The target is prefoldin subunit alpha: MSYSLYQFNGFGELLKYLDSQIESLQKTLEQLEQRYEAVKVRAEKMREIERVLEELMGEKLSPLNEVDYMGLKLVINARAIDELAVLEETIESQRDILDSLVNVRDAIQKLSEHLQGYDGIPILVQLVNGVPVRILLKETE

The starting binder is a nanobody, numbered sequentially along its chain: QVQLVESGGGLVQAGGSLRLSCAASGSTSRIIRMGWYRQAPGKQRELVAAIYKYGSIDYADSVKGRFTLSRDNAKNTVYLQMNSLKPEDTAVYYCNVGETRQYWGQGTQVTVSS

Here is the predicted structure of the unmutated complex.
Amino acid sequence: MSYSLYQFNGFGELLKYLDSQIESLQKTLEQLEQRYEAVKVRAEKMREIERVLEELMGEKLSPLNEVDYMGLKLVINARAIDELAVLEETIESQRDILDSLVNVRDAIQKLSEHLQGYDGIPILVQLVNGVPVRILLKETE
Amino acid sequence: QVQLVESGGGLVQAGGSLRLSCAASGSTSRIIRMGWYRQAPGKQRELVAAIYKYGSIDYADSVKGRFTLSRDNAKNTVYLQMNSLKPEDTAVYYCNVGETRQYWGQGTQVTVSS
Repeated sequence: MSYSLYQFNGFGELLKYLDSQIESLQKTLEQLEQRYEAVKVRAEKMREIERVLEELMGEKLSPLNEVDYMGLKLVINARAIDELAVLEETIESQRDILDSLVNVRDAIQKLSEHLQGYDGIPILVQLVNGVPVRILLKETE
Repeated sequence: QVQLVESGGGLVQAGGSLRLSCAASGSTSRIIRMGWYRQAPGKQRELVAAIYKYGSIDYADSVKGRFTLSRDNAKNTVYLQMNSLKPEDTAVYYCNVGETRQYWGQGTQVTVSS
């Protein structure tokens, strides 16, 4: 969990920042999804080869291929299916962040339409994993 | 789910123009990005142009100034106006729509003869 605190000159600047972050994440997701599909093709081919070898040898191929070194997991002789598992987890996490960003961005847009007196006035925004969770508005007269 | 209908491809002389159309239907309220990719024989698929929900538009450097992407929000449709076409623009053009997932059209052939 990563906390950040940024200052913006009004909601307009915040919305521009969020739009940029959404665009960047959408692009990252598109690239990850393309890689996932390419690796999936390779994984299906390798699974077929493994099935043939298991039939010839009369036993399952069951490599132990992950070790823990000082909290870092090393996957030895990583296979396409190992890569797919990591890609799937990464993609799902990034999808959740993107969904949250879009929801919060749209809420902020709606809020800004009702708080036009804060245009150009500094606001503080707390973010968790890049998603706004708290906006501090200065007391006004 | 999102369904995509592409149209507008074809054969054109170098220097000519084409207009591609892609209409999205189904669950369209969460669409963030709509645009076009292209893939020439023996090459990787590459971005041509994409428009974001909030108005930003990306263009590949190779098409800037010649191609214009626009969006009709009422119809959930994007249009790619392709002017000053070159033989290098010959490719299958794919409509792409992004929410948290990506959706792809079937592709439409654009062929630019010299």

All structures and effects on binding here are computed predictions, not measurements.

## Candidate 1: Y52N

After Y52N in CDR2, does the binder hold the target more or less avidly? Far less avidly, the prediction suggests. Binder Y52 rests against E23 and Q26 on a target helix, and with asparagine there, no reliable binding arrangement emerges. The small amide probably cannot replace the ring's broad surface. The starting design remains the reference, meaning the best design so far.

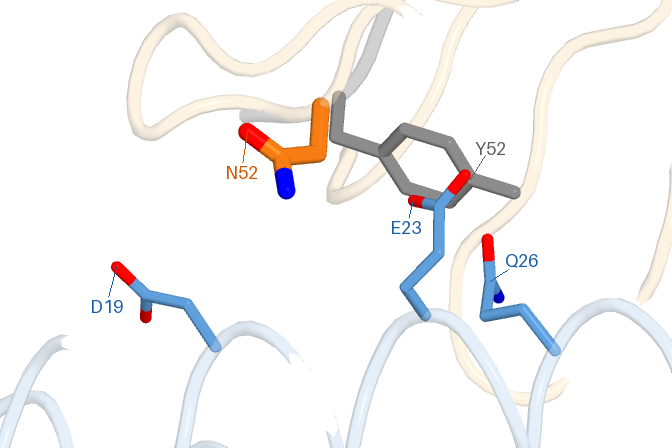
Y52N near target D19, E23 and Q26, with the old side chain gray, the new one orange and target residues blue. These views use one predicted model apiece and draw its polar contacts as dashes; some don't hold up in repeat predictions, and the text doesn't count them.

## Candidate 2: R30K

Would swapping the reference for the R30K variant improve the binder? Yes, it is a predicted improvement, and it becomes the reference. In CDR1, R30 forms a salt bridge with target D99 and a hydrogen bond to target N103. Lysine keeps the charge pairing but drops the hydrogen bond, so the contacts alone do not explain the gain.

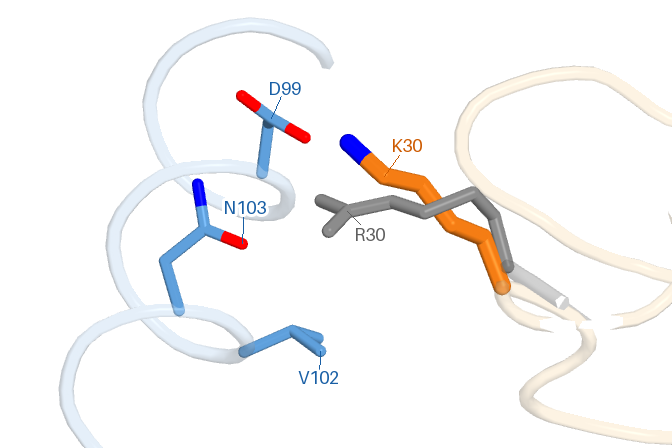
R30K beside target D99, V102 and N103.

## Candidate 3: K30R and E99A

Do K30R and E99A together damage the interface? No, predicted binding holds about level, and the reference stays. Binder R30 regains its hydrogen bond to target N103. In CDR3, A99 bonds to target Q26 through its backbone just as glutamate does, which needs no particular side chain. Elsewhere, binder I32 gains contact with target I22, while binder Y54 loses a hydrogen bond to target D106. The two mutations may offset each other.

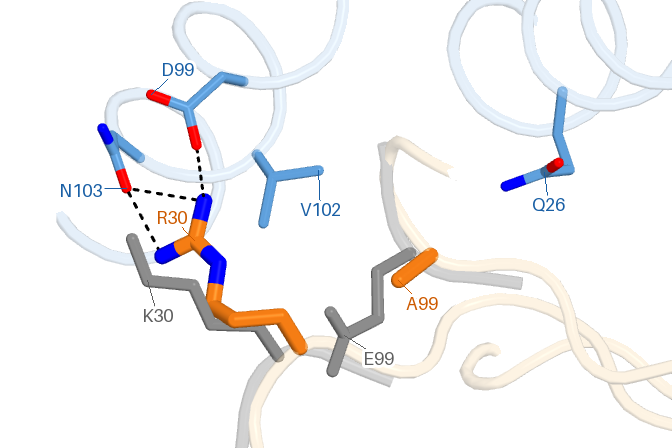
K30R and E99A with target Q26, D99, V102 and N103.

## Candidate 4: K53Y and S56H

Would K53Y and S56H, both in CDR2, leave the binder binding any differently? Yes, more strongly in the prediction, and both are carried forward. Binder Y53 trades lysine's salt bridge with target D106 for a hydrogen bond to it, and lays its ring against target V102 and D106. Binder H56 keeps serine's hydrogen bond to target E23 and adds packing there.

Binder K30 now also reaches target V102 and D106, and binder I32 meets target Q26, although binder Y54 loses its bond to D106. The rings plausibly help by covering more helix surface while still offering polar groups, but neither mutation can be credited alone.

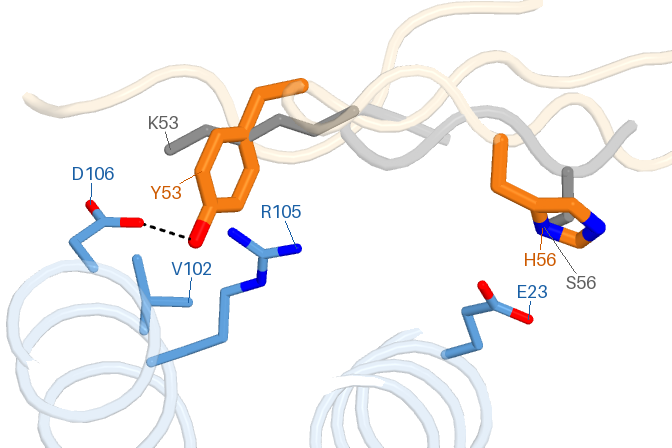
K53Y and S56H with target E23, V102, R105 and D106.

## Candidate 5: I32V and G98R

After I32V in CDR1 and G98R in CDR3, is binding more or less avid? Much less, by the prediction, so neither is kept. Binder I32 sits against target Q26, L98 and V102, while binder G98 only grazes Q26. The variant finds no convincing placement. Valine may leave a gap at the hydrophobic patch, arginine may crowd the interface, or both.

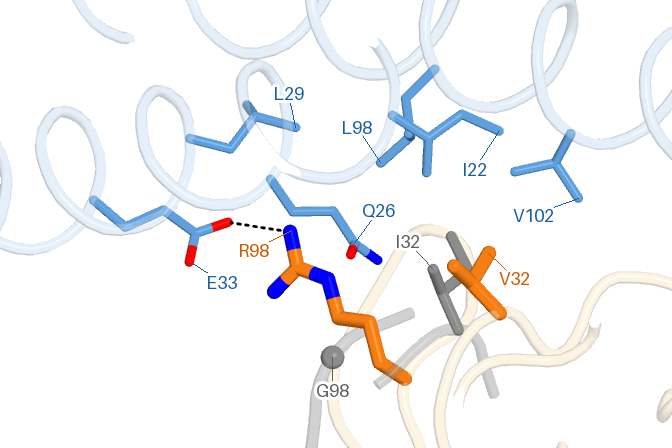
I32V and G98R with target I22, Q26, L29, E33, L98 and V102.

## Candidate 6: Y53K and Y54L

Would trading the reference for the variant with Y53K and Y54L be an improvement? No, it is a large predicted setback, and the reference stands. Binder Y53 covers target V102 and D106. Binder Y54 lies against target D19, I22 and R105, hydrogen bonding to E23 and the D19 backbone. Without these rings, the modelled complex is unreliable. Earlier designs tolerate K53, which casts suspicion on Y54L, though it is not tested alone.

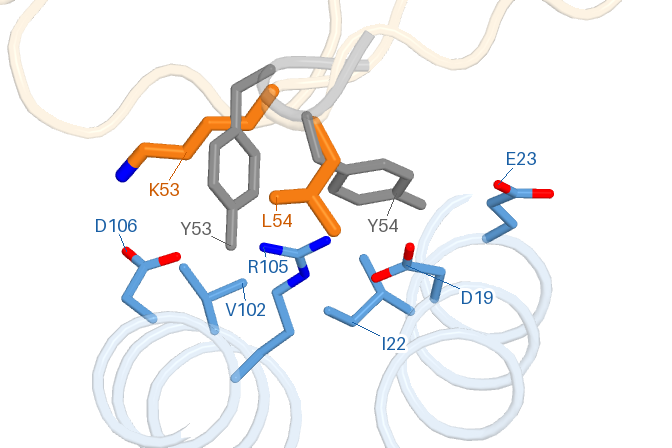
Y53K and Y54L laid onto the earlier design's pose, with target D19, I22, E23, V102, R105 and D106.

## Candidate 7: Y54R

Does Y54R harm the interface? Yes, binding is expected to suffer, and the mutation is dropped. Arginine forms salt bridges with target D19 and E23, but gives up tyrosine's contact with target I22 and R105. Binder Y53 also loses its packing against target V102 and its hydrogen bond to D106. Matching the acidic residues apparently does not make up for the ring's fit.

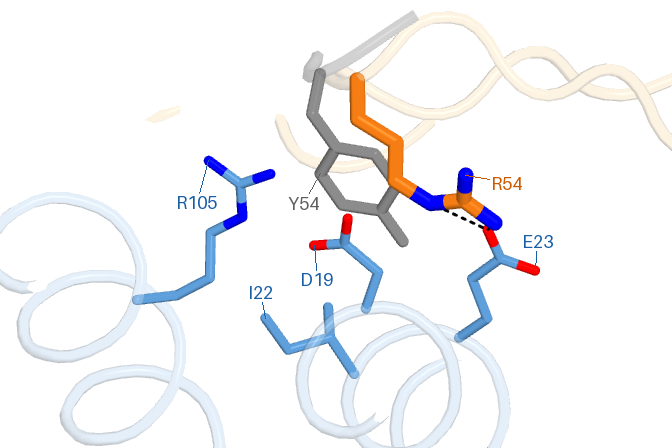
Y54R among target D19, I22, E23 and R105.

## Candidate 8: Y53H

Would Y53H make the binder bind any differently from the reference? Yes, far more weakly in the prediction, so Y53 stays. No dependable complex emerges with histidine. Its shorter side chain may be unable to cover target V102 and hydrogen bond to target D106 as tyrosine does, which suggests that an aromatic ring alone is not enough.

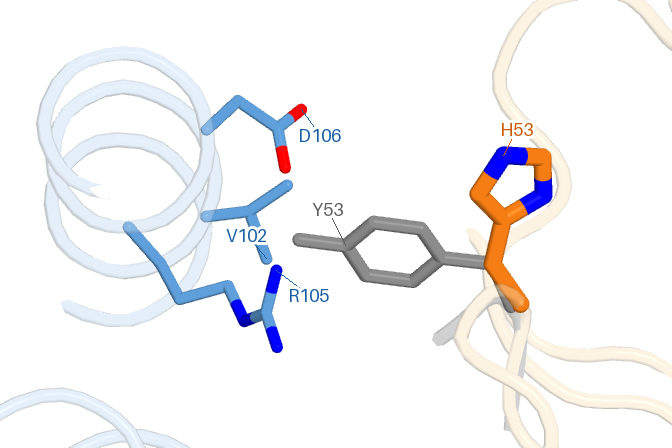
Y53H laid onto the earlier design's pose, with target V102, R105 and D106.

## Candidate 9: K30Y

After K30Y, does the binder grip more or less avidly? Far less avidly, as computed, and the reference is unchanged. Binder K30 lies along target V102 and pairs its charge with target D106, whereas the tyrosine variant has no well-defined position on the target. Lysine and arginine both support a complex, so a flexible, positive side chain seems to suit this acidic stretch.

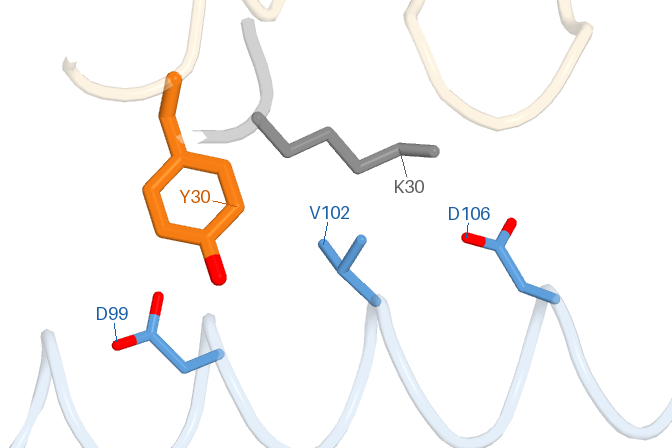
K30Y near target D99, V102 and D106.

## Candidate 10: G98A

Would replacing the reference with the G98A variant improve matters? No, it is predicted to be a lateral move, and the reference stays. Like glycine, alanine only brushes target Q26. Binder R33 and Y37 gain polar contacts with target E30, while binder I32 and E99 lose contacts with Q26, and binder R45 loses one with target Q34. A methyl group seems to fit, with gains and losses roughly cancelling.

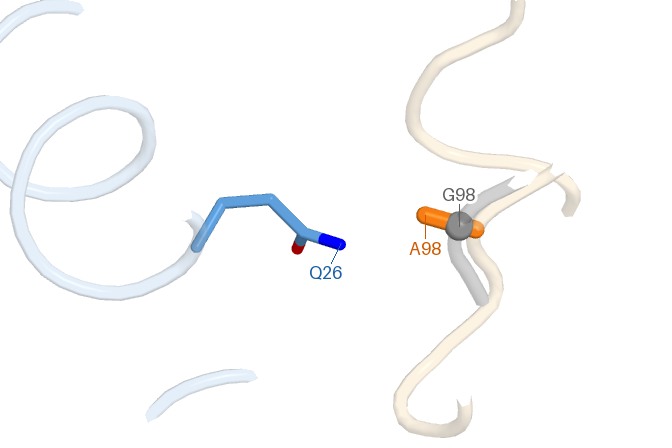
G98A beside target Q26.

## Candidate 11: Y52W and H56S

Can we tell whether Y52W with H56S damages the interface? Yes, modelled binding suffers, and neither is adopted. Binder W52 touches target E23 and Q26 as tyrosine does, but S56 makes no lasting contact in place of histidine's hold on E23. Among other shifts, the salt bridge from binder D58 to target K27 disappears. Serine does bond to E23 in earlier designs, so the bulky tryptophan may be displacing the loop, but the two effects cannot be separated.

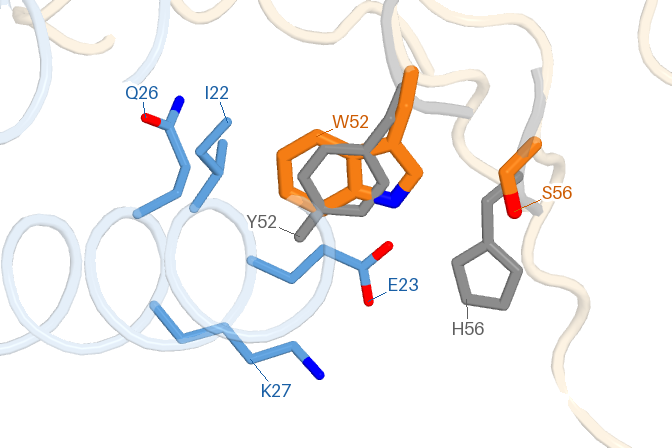
Y52W and H56S with target I22, E23, Q26 and K27.

## Candidate 12: I32V and Y53S

Would I32V and Y53S change how the binder binds? Yes, it is predicted to bind much more weakly, and both are discarded. Binder I32 and Y53 each lean on target V102, with I32 also reaching target L98 and Y53 bonding to target D106. Shrinking both leaves no credible docked structure, perhaps because the hydrophobic patch is uncovered. I32V again has a partner mutation, so its own cost is unknown.

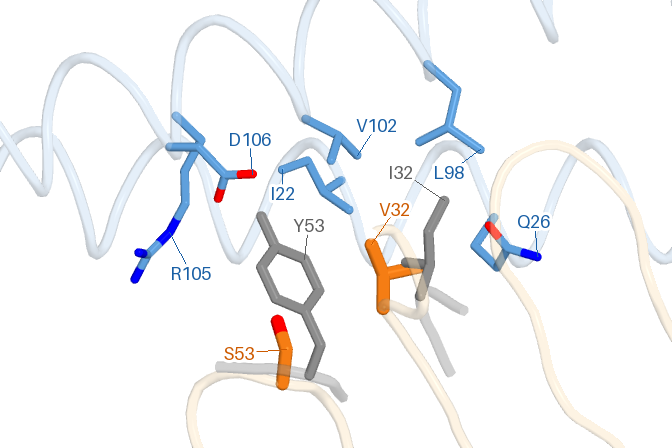
I32V and Y53S with target I22, Q26, L98, V102, R105 and D106.

## Candidate 13: R33K

After R33K in CDR1, is the target bound more or less avidly? More avidly, it seems from the prediction, making this the new reference. Binder R33 only skims target Q26, K27 and E30. Lysine settles against Q26, and the binder's framework residue Y37 gains a hydrogen bond to E30. The slimmer side chain may fit more easily while keeping a positive charge near that glutamate.

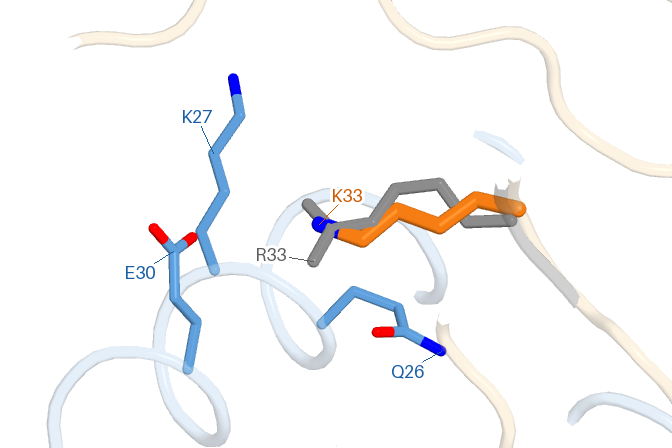
R33K near target Q26, K27 and E30.

## Candidate 14: E99D

Would switching to the E99D variant give a better binder? No, it is a sideways step in the prediction, so E99 stays. Either residue hydrogen bonds to target Q26 through its backbone. Alanine does the same in candidate 3, suggesting that this binder side chain contributes little directly.

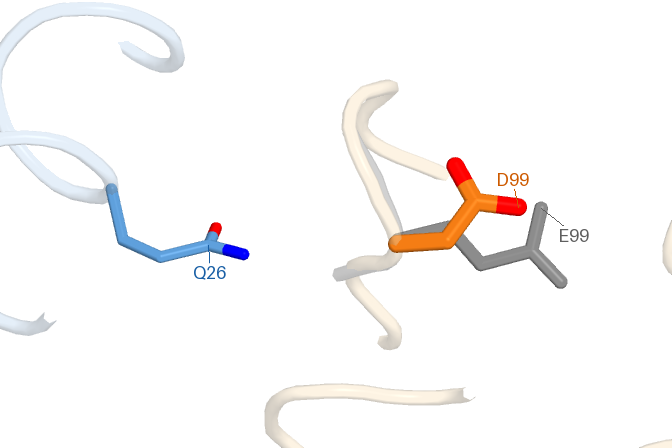
E99D beside target Q26.

## Candidate 15: G98A and Q102N

Do G98A and Q102N, both in CDR3, hurt the interface? No, they are predicted to benefit binding, and both enter the reference. Binder N102 keeps glutamine's hydrogen bond to target Q26, its packing against target E30 and E33, and its backbone bond to E33, and adds a further hydrogen bond to E33. Binder A98 hardly meets Q26, and binder I32 and E99 lose their contacts with it. G98A alone is neutral in an earlier reference, so the shorter amide is the likelier source of the gain, though the pair may cooperate.

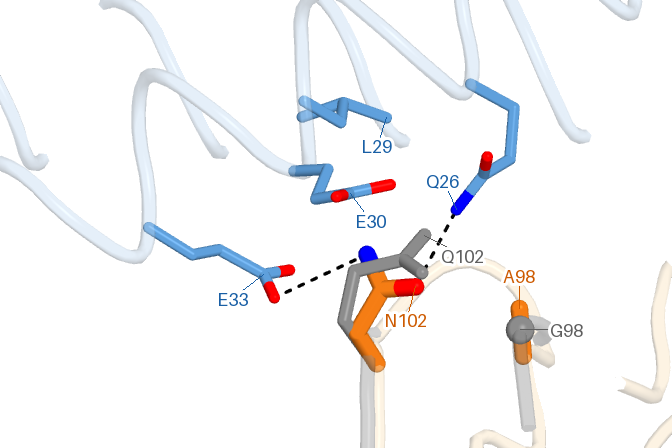
G98A and Q102N with target Q26, L29, E30 and E33.

## Candidate 16: R101F

Would R101F in CDR3 leave binding any different? Yes, it is computed to be weaker, so R101 stays. Binder R101 lies against target R95 despite their shared positive charge, and phenylalanine keeps that contact without the repulsion. However, neighbouring binder T100 loses its packing against target R95, L98 and D99, gaining only a backbone hydrogen bond to R95. That rearrangement may cost more than removing the repulsion saves.

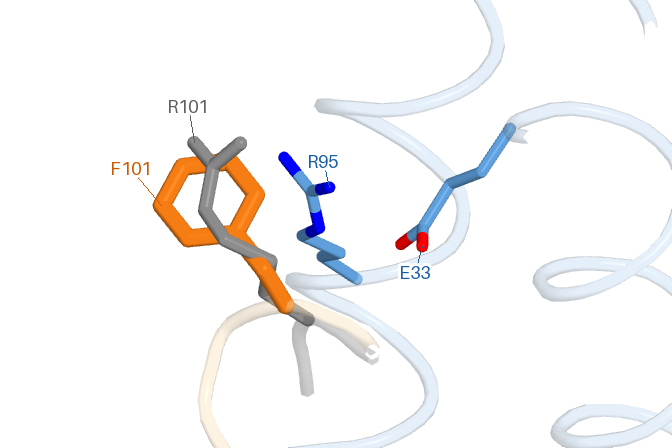
R101F near target E33 and R95.

## What does this target want from a binder?

The best design overall is candidate 15: QVQLVESGGGLVQAGGSLRLSCAASGSTSKIIKMGWYRQAPGKQRELVAAIYYYGHIDYADSVKGRFTLSRDNAKNTVYLQMNSLKPEDTAVYYCNVAETRNYWGQGTQVTVSS

It carries R30K, R33K, K53Y, S56H, G98A and Q102N. Its interface is confidently modelled, and its predicted binding is far better than the starting design's.

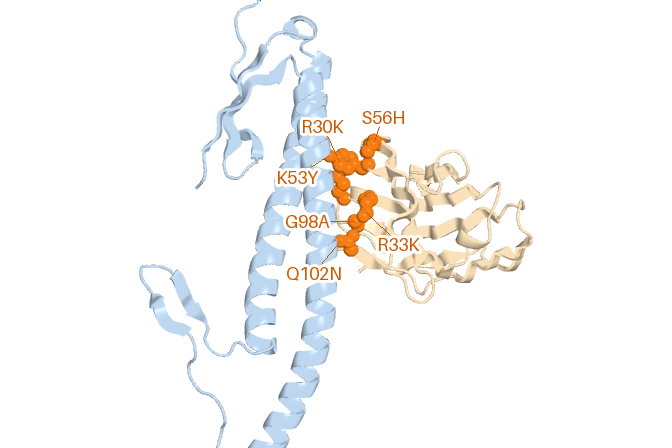
The final complex, with the target pale blue, the binder pale orange and side chains that differ from the start as orange spheres.

The predictions favor a binder that covers the hydrophobic residues of these helices while bonding to the acidic ones around them. In CDR1, that means lysines at 30 and 33, paired with target D106 and E30 respectively, and hydrophobic I32 on target L98 and V102. In CDR2, they favor polar rings: Y52 and H56 at target E23, Y53 at V102 and D106, and Y54 across D19, I22, E23 and R105. Binder D58 adds a salt bridge to target K27.

In CDR3, the favored arrangement has T100 and R101 against target R95 and a short amide, N102, bonding to target Q26 and E33. Framework Y37 and W104 rest on target E30.

The predictions argue against replacing the CDR2 tyrosines, putting a neutral ring at binder position 30, or combining a smaller residue at 32 with a bulky one at 98. They also caution against judging by charge alone: Y54R and R101F both look electrostatically attractive, yet both lose packing and weaken predicted binding.